Designing an antibody against a truncated hemoglobin

A helical tyrosine offers its polar hydroxyl amid the greasy side chains of this site on Group 1 truncated hemoglobin from a Myxococcales bacterium. The starting antibody Fv reaches it with the backbone of CDR-H3. The structures and binding effects described here, however plausible, are predictions and have not been measured.

Target: MSQTIYDKYGFDAISTIVHDFYGRVLKCDVTAPYFKGYNMERIIKHQTEFLCMLLGGPAKYKGRELEMAHRNLAISEEAFDEVADLLDETLEDHGLTDDEREAVIGAVGATRGVIVRET

Starting design: VH: QVQLVQSGAEVKKPGASVKVSCKASGYTSGILMISWVRQAPGQGIEWMGWIIEVLGTRNYAQKVQGRVTMTTDRSTSTAYMDLRSLRSDDTAVYYCARESLVFLFGDSGDSPEYVWGQGTTVTVSS VL: DVVMTQSPLSLPVTLGQPASISCRSSQSLQSDDGFNYLNWFQQRPGQSPRRLIYKASNRASGVPDRFSGSGSGTDFTLKISRVEAEDVGFYYCMQDFEAPLTFGGGTKVEIK

The two are predicted to dock like this:
């Protein structure tokens, strides 16, 4: 049985990655505006828990952020691509392999049609 | 509009296996979570587990752990639930259900849309 | 595992009158942010379930406004303000706060 990504890295590593990733997102002019007005500490917590579940960790739904859903923002193709790139760079900097990064970025890519407004 | 169409009814003997398919029709976007539940005759609904399509992450209910395998085939938009070592108390209607999840930009996990297949009756008798 | 307890098990109702179904969980379903991860499903005779309510009080798409959900923590209620003939069937609460996902035992609604 192959090890899951969660089993390999653990909660603390994934939490560190998510924290670093959102730090980069908030410093990037293209992506930062889409997160204006949110409690980023709470978002980082919820996204860490969700990513852990996606990668084979504890399956808990608690802490999901509903306030973001009501915004229903029109995310541009450029912003989506930059978020994906920042995540990929963050994962690489924290030592994930090419195959592991491809799996995570593939999951992000699957959401494009839900998130991106057509232009 | 997404519809989930499941494979037809099955009659099996104890000790056999059954593989139920669940095919999505229509456009789908997001991280797909496919859940499987069952409902024995005259009983309530019991969760069996889920699979997250793009990542292959699986979470099985303890009662069926070791006897169940959930898989997906993205090229055909089909999910499968394979239940082995069947017993008479596995007789039930089996349902697939699907959510589309998002990550990074919005509410993680929850979708107002929750789509069920039509059900597949599996009868296990000697 | 989170145990979900519904009452009543059987609910005979008169057309046009209100109906109320209770669901109790063995632990709080409320998140840090105050949201409650409790769903209500309707299963009409011979049909698969459909979701009526999510996050305790939000109606799913296409669900008539005569259905409403309320409650928090461990105690939740589904109400039908005026029962119609098409509302006959089983109703289930389900928690999606944590795996394993668990359902209440169901409530049979029937016209008396």
């Amino acid at each position: 049985m192959s090890q899951t990504i969660y089993d390999k890295y653990g909660f603390d590593a994934i939490s560190t990655i998510v924290h670093d990733f959102y730090g980069r997102v908030l410093k990037c002019d293209v992506t930062a505006p889409y997160f204006k007005g949110y409690n980023m500490e709470r978002i980082i917590k919820h996204q860490t828990e969700f990513l852990c579940m996606l990668l084979g960790g504890p399956a808990k739904y608690k802490g999901r952020e509903l306030e973001m859903a009501h915004r229903n923002l029109a995310i541009s193709e450029e912003a989506f691509d930059e978020v994906a790139d920042l995540l990929d760079e963050t994962l690489e900097d924290h030592g994930l392999t090419d195959d592991e990064r491809e799996a995570v970025i593939g999951a992000v890519g699957a959401t494009r049609g839900v998130i991106v407004r057509e232009t | 509009q997404v519809q989930l169409v499941q494979s037809g009814a099955e009659v099996k003997k104890p000790g056999a296996s059954v593989k139920v398919s669940c095919k999505a029709s229509g456009y789908t976007s997001g991280i797909l979570m496919i859940s499987w539940v069952r409902q024995a005759p005259g009983q309530g609904i019991e969760w069996m587990g889920w699979i997250i399509e793009v990542l292959g992450t699986r979470n099985y209910a303890q009662k069926v752990q070791g006897r169940v395998t959930m898989t997906t085939d993205r090229s055909t938009s089909t999910a499968y639930m394979d239940l082995r070592s069947l017993r008479s108390d596995d007789t039930a209607v089996y349902y697939c259900a699907r959510e589309s999840l998002v990550f990074l930009f919005g509410d993680s996990g929850d979708s107002p849309e929750y789509v069920w297949g039509q059900g597949t009756t599996v009868t296990v008798s000697s | 595992d989170v145990v979900m307890t519904q009452s009543p098990l059987s609910l005979p109702v008169t057309l046009g009158q209100p109906a109320s179904i209770s669901c109790r969980s063995s632990q709080s379903l409320q998140s840090d942010d105050g949201f409650n991860y409790l769903n209500w499903f309707q299963q009409r005779p011979g049909q698969s379930p459909r979701r009526l309510i999510y996050k305790a009080s939000n109606r799913a798409s296409g669900v008539p406004d005569r259905f409403s959900g309320s409650g928090s923590g461990t105690d939740f209620t589904l109400k039908i303000s005026r029962v119609e003939a098409e509302d006959v069937g089983f109703y289930y609460c389900m928690q999606d706060f944590e795996a394993p996902l668990t359902f209440g035992g169901g409530t049979k609604v029937e016209i008396k």

Numbering runs sequentially along each chain. H: and L: mark the antibody's heavy and light chains, while target residues, such as that tyrosine, Y22, have no prefix. Each candidate is made from and compared with the parent, the best design so far.

1. Should we worry about H:S29->P/H:L55->V/H:D107->A/L:Y37->Q? The CDR-H1 serine hydrogen-bonds to the backbone around G113, the CDR-H2 leucine touches L54, A103 and A107, the aspartate meets E65, and the tyrosine grazes Y61. No, predicted binding is about the same, and the parent stays. Proline rests on G113 and V114, valine keeps only L54, alanine leaves E65, and glutamine settles against Y61. The serine's hydrogen bonds seem dispensable.

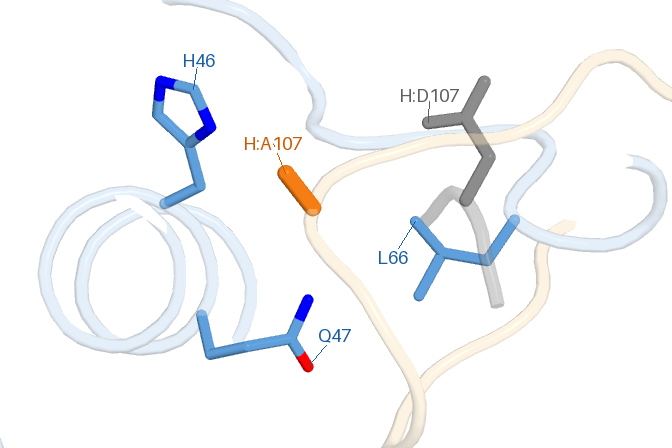
H:D107->A near H46, Q47 and L66, with the old binder laid onto the new pose, the old side chain gray, the new orange and target residues blue. In every panel, a dashed line is a polar contact in that particular model; only those that persist from model to model count as bonds in the text.

2. Does H:V54->I/L:D33->I/L:L101->F help or harm? The CDR-H2 valine touches A107, the CDR-L1 aspartate sits near negatively charged E65, and the CDR-L3 leucine has no steady partner. It helps predicted binding, and this candidate becomes the parent. H:I54 adds G106, L:I33 lies against R42 and H46, and L:F101 reaches K62. Relief of charge repulsion and extra nonpolar contact probably both contribute.

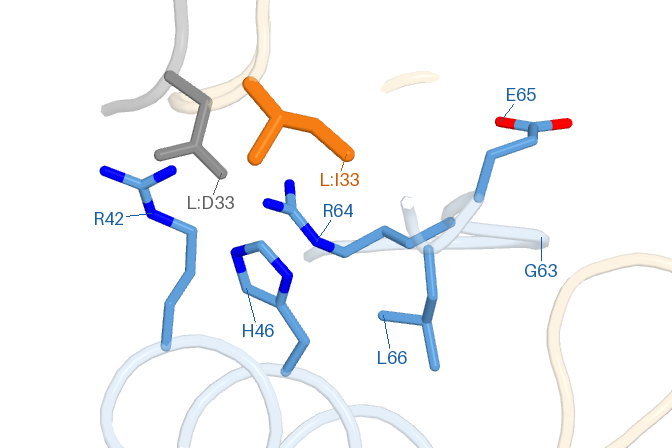
L:D33->I among R42, H46, R64 and E65.

3. True or false: H:S29->G/H:G106->P/L:A99->V weakens predicted binding? The serine touches G113, the CDR-H3 glycine brushes L66 and H70, and the CDR-L3 alanine shares a backbone hydrogen bond with A59. False; it is predicted to bind about as well, and the parent stays. Proline gains F35, Y38 and M68, but H:G29 makes little contact and valine touches A59 without the bond. Gains and losses may cancel.

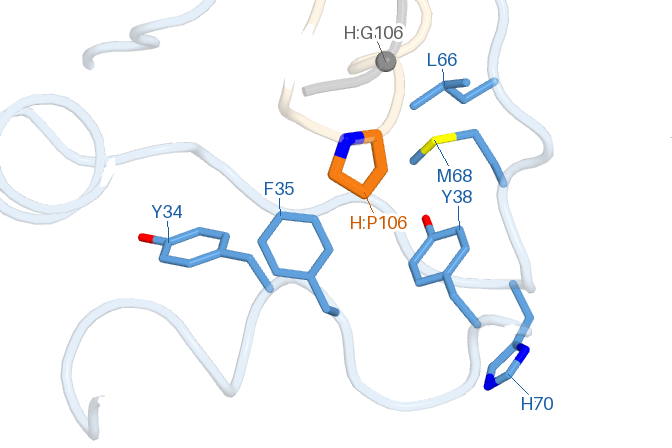
H:G106->P beside F35, Y38 and M68.

4. Might H:T57->N/L:Y37->R/L:K55->H/L:A99->L wreck modelled binding? The CDR-H2 threonine bonds to L54's backbone, the CDR-L1 tyrosine to E65's and the alanine to A59's, while the CDR-L2 lysine forms a salt bridge with E65. Yes, binding is predicted to worsen greatly, so the edits are dropped. Asparagine bonds to M53's backbone instead, and leucine merely touches A59. The likelier trouble is electrostatic: histidine loses the salt bridge, and arginine puts positive charge beside R64.

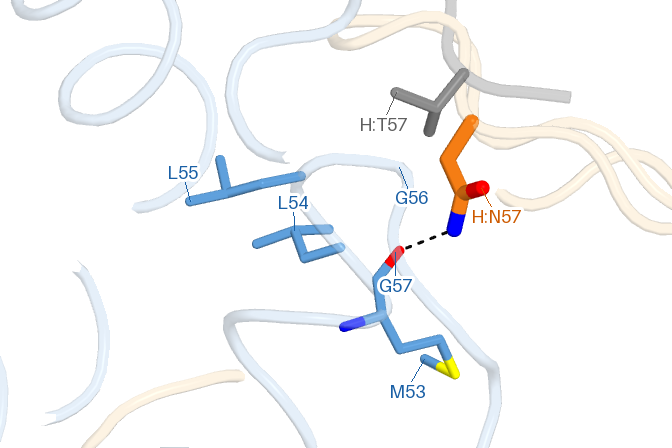
H:T57->N near M53, L54 and G56.

5. Plainly, does H:L55->F/H:R58->T/H:G106->P/L:F35->Y help or harm? The leucine touches L54, A103 and A107, the CDR-H2 arginine has no steady partner, the glycine skims L66 and H70, and the CDR-L1 phenylalanine meets E65. It helps in the prediction, and all the edits carry forward. H:F55 extends to L55 and V104, proline meets F35 and Y38, and L:Y35 bonds to the backbone of L66 and M68. Threonine stays clear. Since the proline also appears in neutral candidate 3, the aromatic edits may make the difference.

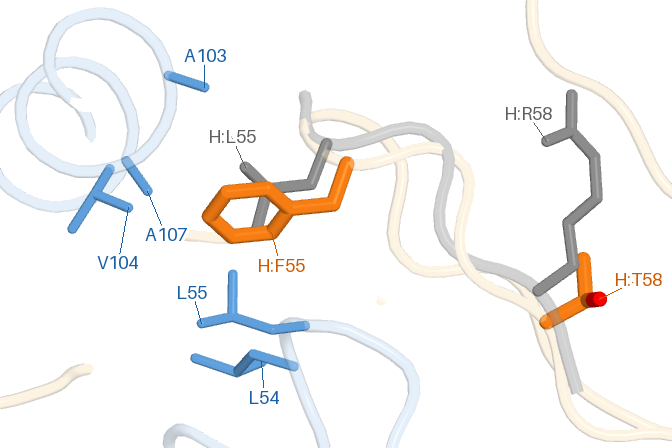
H:L55->F/H:R58->T with L54, L55, A103, V104 and A107.

6. Is it true that H:T28->S/H:S29->G/L:A99->V is expected to loosen the grip? In CDR-H1, the threonine has no lasting contact and the serine bonds to A110's backbone; the light-chain alanine grazes A59. No, modelled binding is essentially unchanged, and the parent stays. H:S28 remains free, glycine gives up the bond, and valine leans on A59. These side chains appear to bear little load.

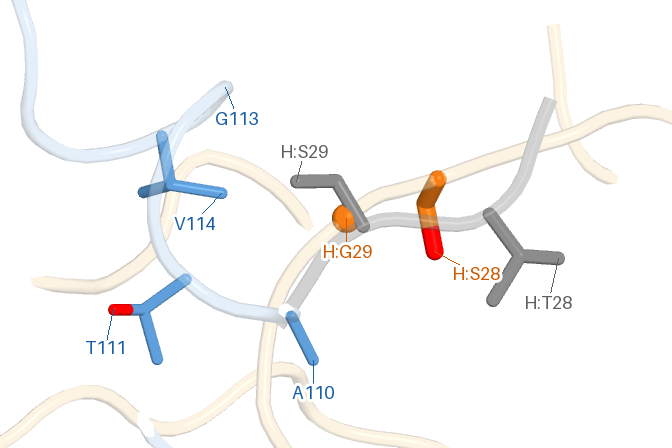
H:T28->S/H:S29->G near A110, G113 and V114.

7. Is H:G30->P/H:E99->K/H:F105->I/L:F101->Q cause for concern? The CDR-H1 glycine bonds backbone to backbone with A110. In CDR-H3, the glutamate pairs with R64 and bonds to Y61, and H:F105 nestles among I75, F80, V83 and I115. L:F101 touches Y61. Yes, predicted binding is far worse, and the candidate is dropped. No reliable pose emerges, so its contacts are unknown. Possible causes include proline's missing backbone NH and lysine repelling R64.

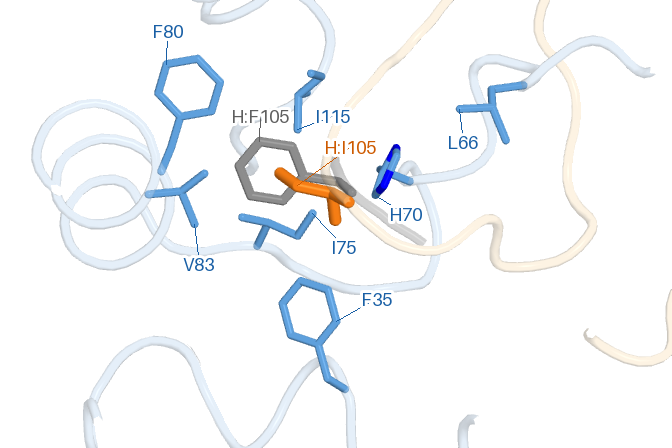
H:F105->I with F35, I75, F80, V83 and I115.

8. Does H:I31->V/H:L104->Y/H:F105->V do good or harm? The CDR-H1 isoleucine touches L54, A107 and T111, the CDR-H3 leucine meets F21 and V108 while its backbone bonds to Y22, and the phenylalanine fills the pocket by F80. It does great harm to predicted binding, and the parent stays. H:V31 keeps only A107, and H:V105 reaches just L73 and I115. Tyrosine keeps the Y22 bond and adds one to T111, but leaves F21. Lost hydrophobic contact probably outweighs the new bond.

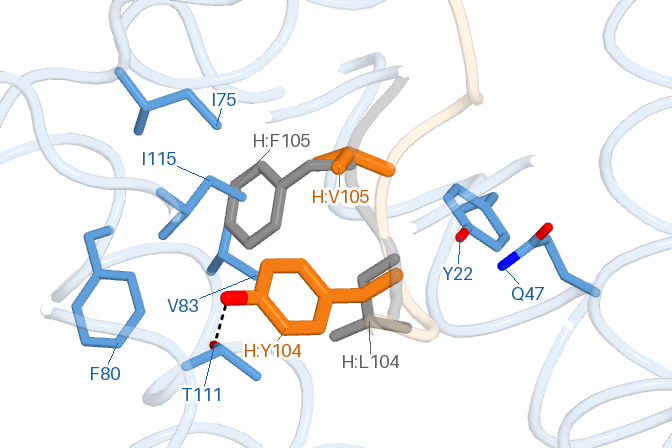
H:L104->Y/H:F105->V among Y22, V83, T111 and I115.

9. True or false: with H:L101->N/H:F103->L/L:Y37->H/L:F97->V, predicted binding is weaker than the parent's? In CDR-H3, the leucine touches F50 and R64, and H:F103 touches Q47, F50, L51 and V108. Both light-chain aromatics lie against K62 and bond to its backbone. True, and by a large predicted margin, so the parent stays. The new heavy-chain residues keep F50, but H:L103 trades its other partners for L54, and both light-chain positions disengage. Losing so much aromatic surface is a plausible cause.

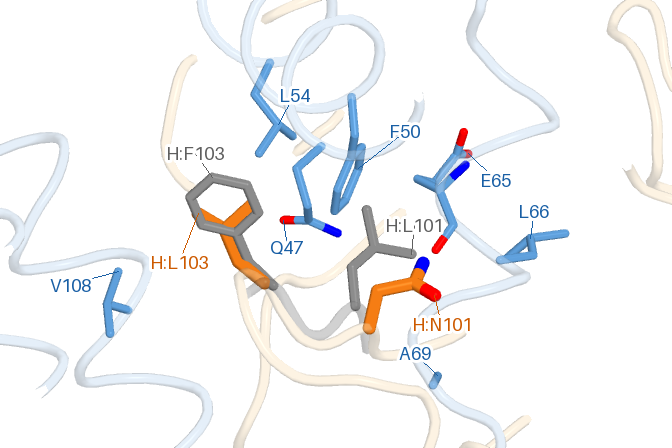
H:L101->N/H:F103->L near Q47, F50, L54 and V108.

10. Should H:G30->I/H:I52->S/L:A99->G worry us? The glycine bonds to A110's backbone, the CDR-H2 isoleucine rests on L54, and the alanine brushes A59. Yes, binding is predicted to fall sharply, and the edits are dropped. The antibody cannot be placed with confidence, so any reason is tentative: isoleucine may crowd the close approach that glycine allows, and serine may cover L54 poorly.

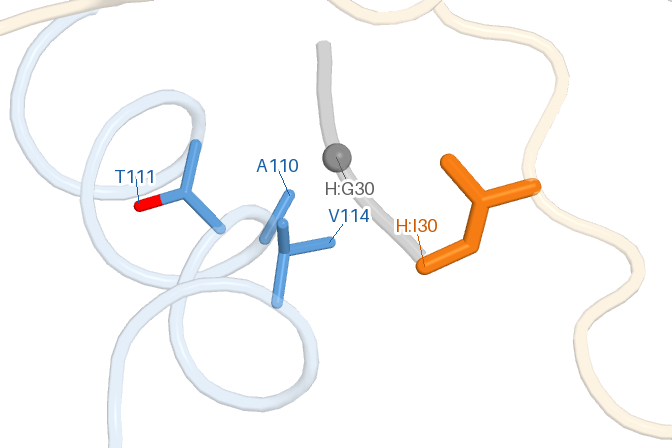
H:G30->I near A110, T111 and V114, with the variant laid onto the parent's pose.

11. Does H:I54->S/H:F55->I/H:F103->V/L:F101->V help or hurt? The CDR-H2 pair covers L54, L55 and the helix around A107, H:F103 sits between F50 and V108, and L:F101 meets Y61. It hurts predicted binding, and the parent stays. L:V101 retains Y61, but serine keeps only A107, isoleucine L54 and A103, and H:V103 just F50. The smaller side chains probably leave hydrophobic surface uncovered.

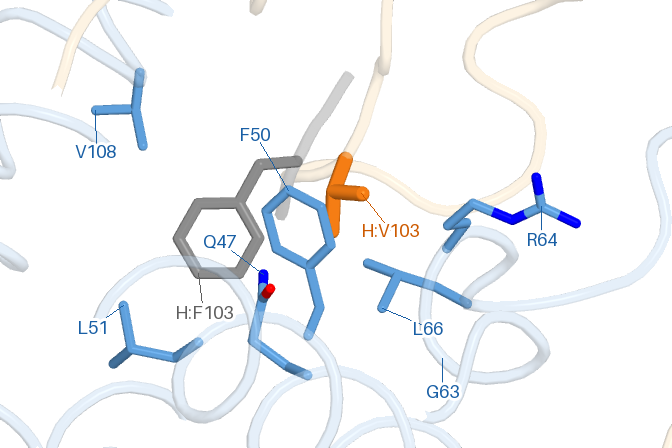
H:F103->V with Q47, F50, L51 and V108.

12. Is it true that H:I31->M/H:E99->G/L:F101->Y weakens predicted binding? The isoleucine touches L54, A107 and T111, the glutamate holds R64 and Y61, and the phenylalanine also meets Y61. Yes, computed binding is far weaker, and the parent stays. Methionine touches F50 and T111, glycine has no steady partner, and tyrosine only skims K62 and G63. The pose shifts and CDR-H1 loses its bonds to A110, perhaps because the glutamate helps set the antibody's orientation.

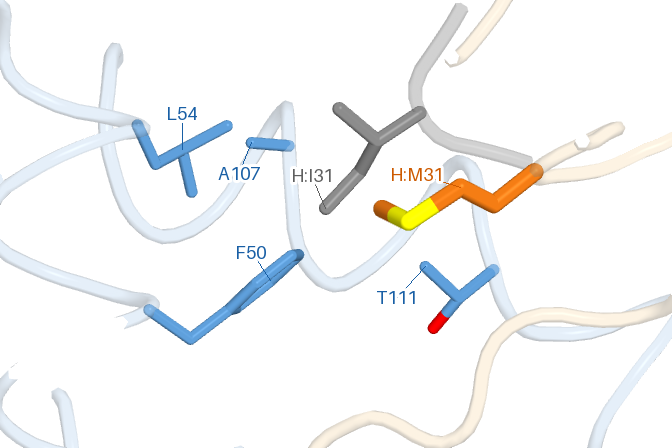
H:I31->M among F50, L54, A107 and T111.

13. Could H:S29->G/H:L32->N/H:E53->I/H:D110->Y spoil modelled binding? The serine bonds to A110's backbone, the CDR-H1 leucine and CDR-H2 glutamate have no steady partners, and the CDR-H3 aspartate grazes R117. No, binding is predicted to improve, and this candidate becomes the parent. Tyrosine lies on V114, while nearby H:L104 gains L87 and H:F105 gains Y34, suggesting a better-seated CDR-H3. Glycine again loses the bond. H:N32 and H:I53 stay off the target, so contacts cannot explain any part they play.

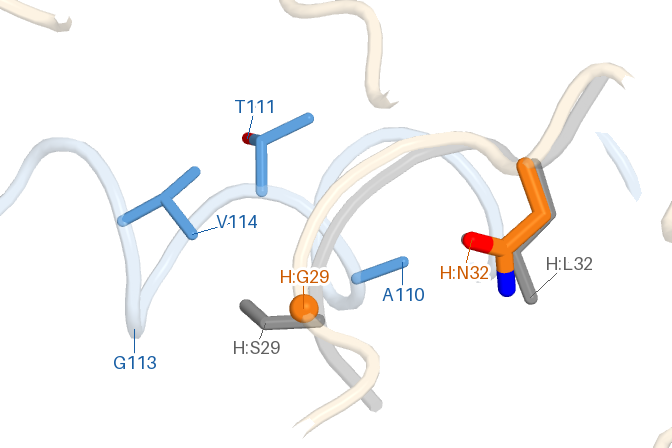
H:S29->G/H:L32->N with A110, T111, G113 and V114.

14. Put plainly, does H:L101->Y/H:F105->M/L:D32->Q help or harm? The leucine touches F50, the phenylalanine's pocket includes Y34, F35 and F80, and the CDR-L1 aspartate pairs with K45 and bonds to H46. It harms predicted binding greatly, and the parent stays. Tyrosine adds a bond to K62, but methionine loses F80, glutamine keeps only a hydrogen bond to K45, and heavy-chain contacts with Y61 disappear. Any of these losses could be responsible.

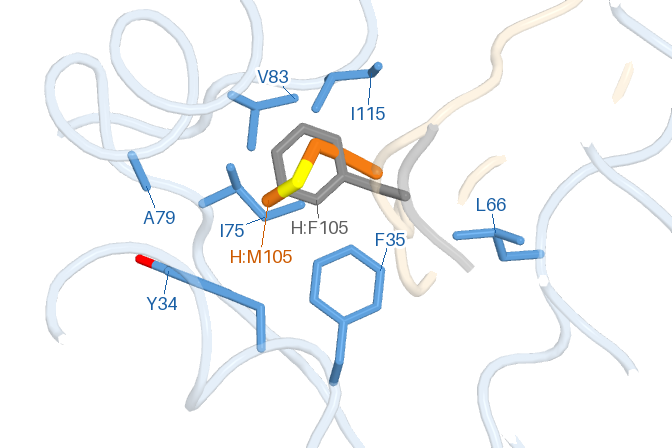
H:F105->M among Y34, F35, I75, V83 and I115.

15. True or false: H:G30->R/H:F55->R/H:F103->T/H:F105->Y falls short of the parent? The glycine bonds to A110, and the phenylalanines occupy nonpolar patches around L54, F50 and F80, respectively. True; it is predicted to bind far less well and is dropped. There is no trustworthy pose to inspect, but charged and polar groups would probably be costly to bury against these greasy surfaces.

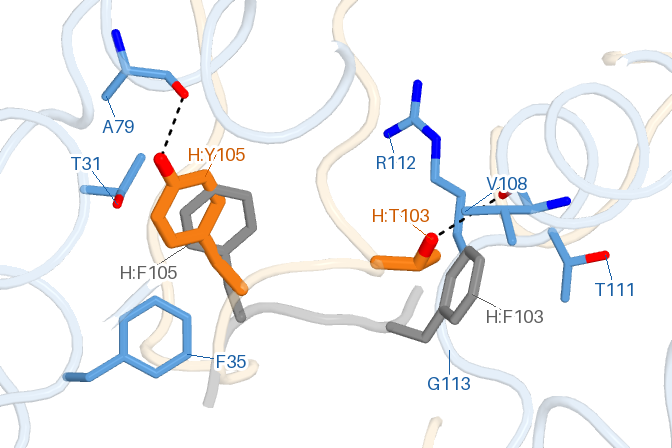
H:F103->T/H:F105->Y with F35, A79, V108 and T111.

16. Need we worry about H:G29->F/H:F103->L/H:G109->L/H:Y110->R? H:G29 brushes A110 and V114. In CDR-H3, the phenylalanine touches Q47, F50, A107 and V108, H:G109 grazes N72 and R117, and the tyrosine covers V114. Yes, predicted binding is much worse, and the parent stays. H:F29 meets G113 and V114, H:L109 meets A74 and R117, and arginine bonds to G113's backbone. However, H:L103 now touches F50, L51 and L54, and H:L104 loses V83. Gains at the rim seem unable to repay a disturbed core.

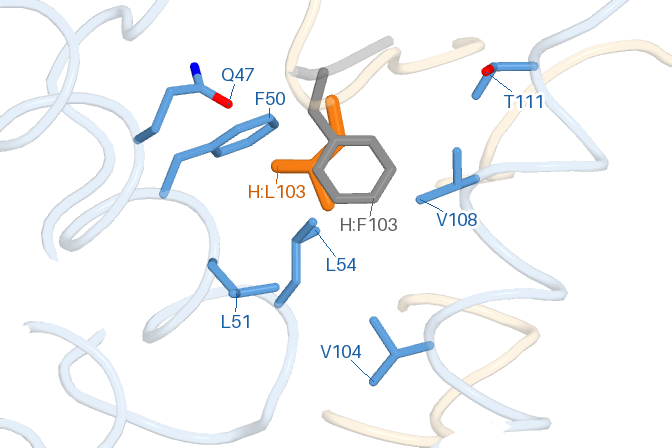
H:F103->L among Q47, F50, L51, L54 and V108.

The best design is candidate 13, which also carries the edits of candidates 2 and 5. It is predicted to bind far better than the start, with a confidently modelled interface.

Final design: VH: QVQLVQSGAEVKKPGASVKVSCKASGYTGGINMISWVRQAPGQGIEWMGWIIIIFGTTNYAQKVQGRVTMTTDRSTSTAYMDLRSLRSDDTAVYYCARESLVFLFPDSGYSPEYVWGQGTTVTVSS VL: DVVMTQSPLSLPVTLGQPASISCRSSQSLQSDIGYNYLNWFQQRPGQSPRRLIYKASNRASGVPDRFSGSGSGTDFTLKISRVEAEDVGFYYCMQDFEAPFTFGGGTKVEIK

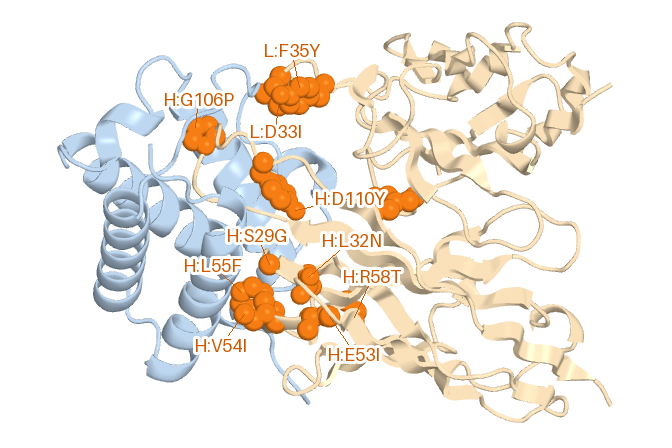
The whole final complex, with the target pale blue, the binder pale orange and side chains that differ from the start as orange spheres.

The predictions favor a hydrophobic CDR-H3 tip: H:F103 against F50 and V108, H:L104 beside F21 with its backbone bonded to Y22 and Q47, and H:F105 among Y34, F35, I75 and F80. Around it, they favor bulky nonpolar residues at H:I31, H:I52, H:I54 and H:F55 to cover L54 and the A107 helix, and aromatics at H:Y110 and L:F101 for V114 and Y61. They also favor glycine at H:G30, where the backbones meet, and tyrosine at L:Y35 to bond to the target's loop.

The favored charges are complementary: H:E99 and L:D96 by R64, L:D32 by K45, and L:K55 by E65, with neutral L:I33 nearby. Because the edits come in groups, each single preference is an inference. Taken together, the predictions argue against replacing the CDR-H3 phenylalanines with smaller or more polar residues, enlarging H:G30, breaking the salt bridges, or placing positive charge beside R64.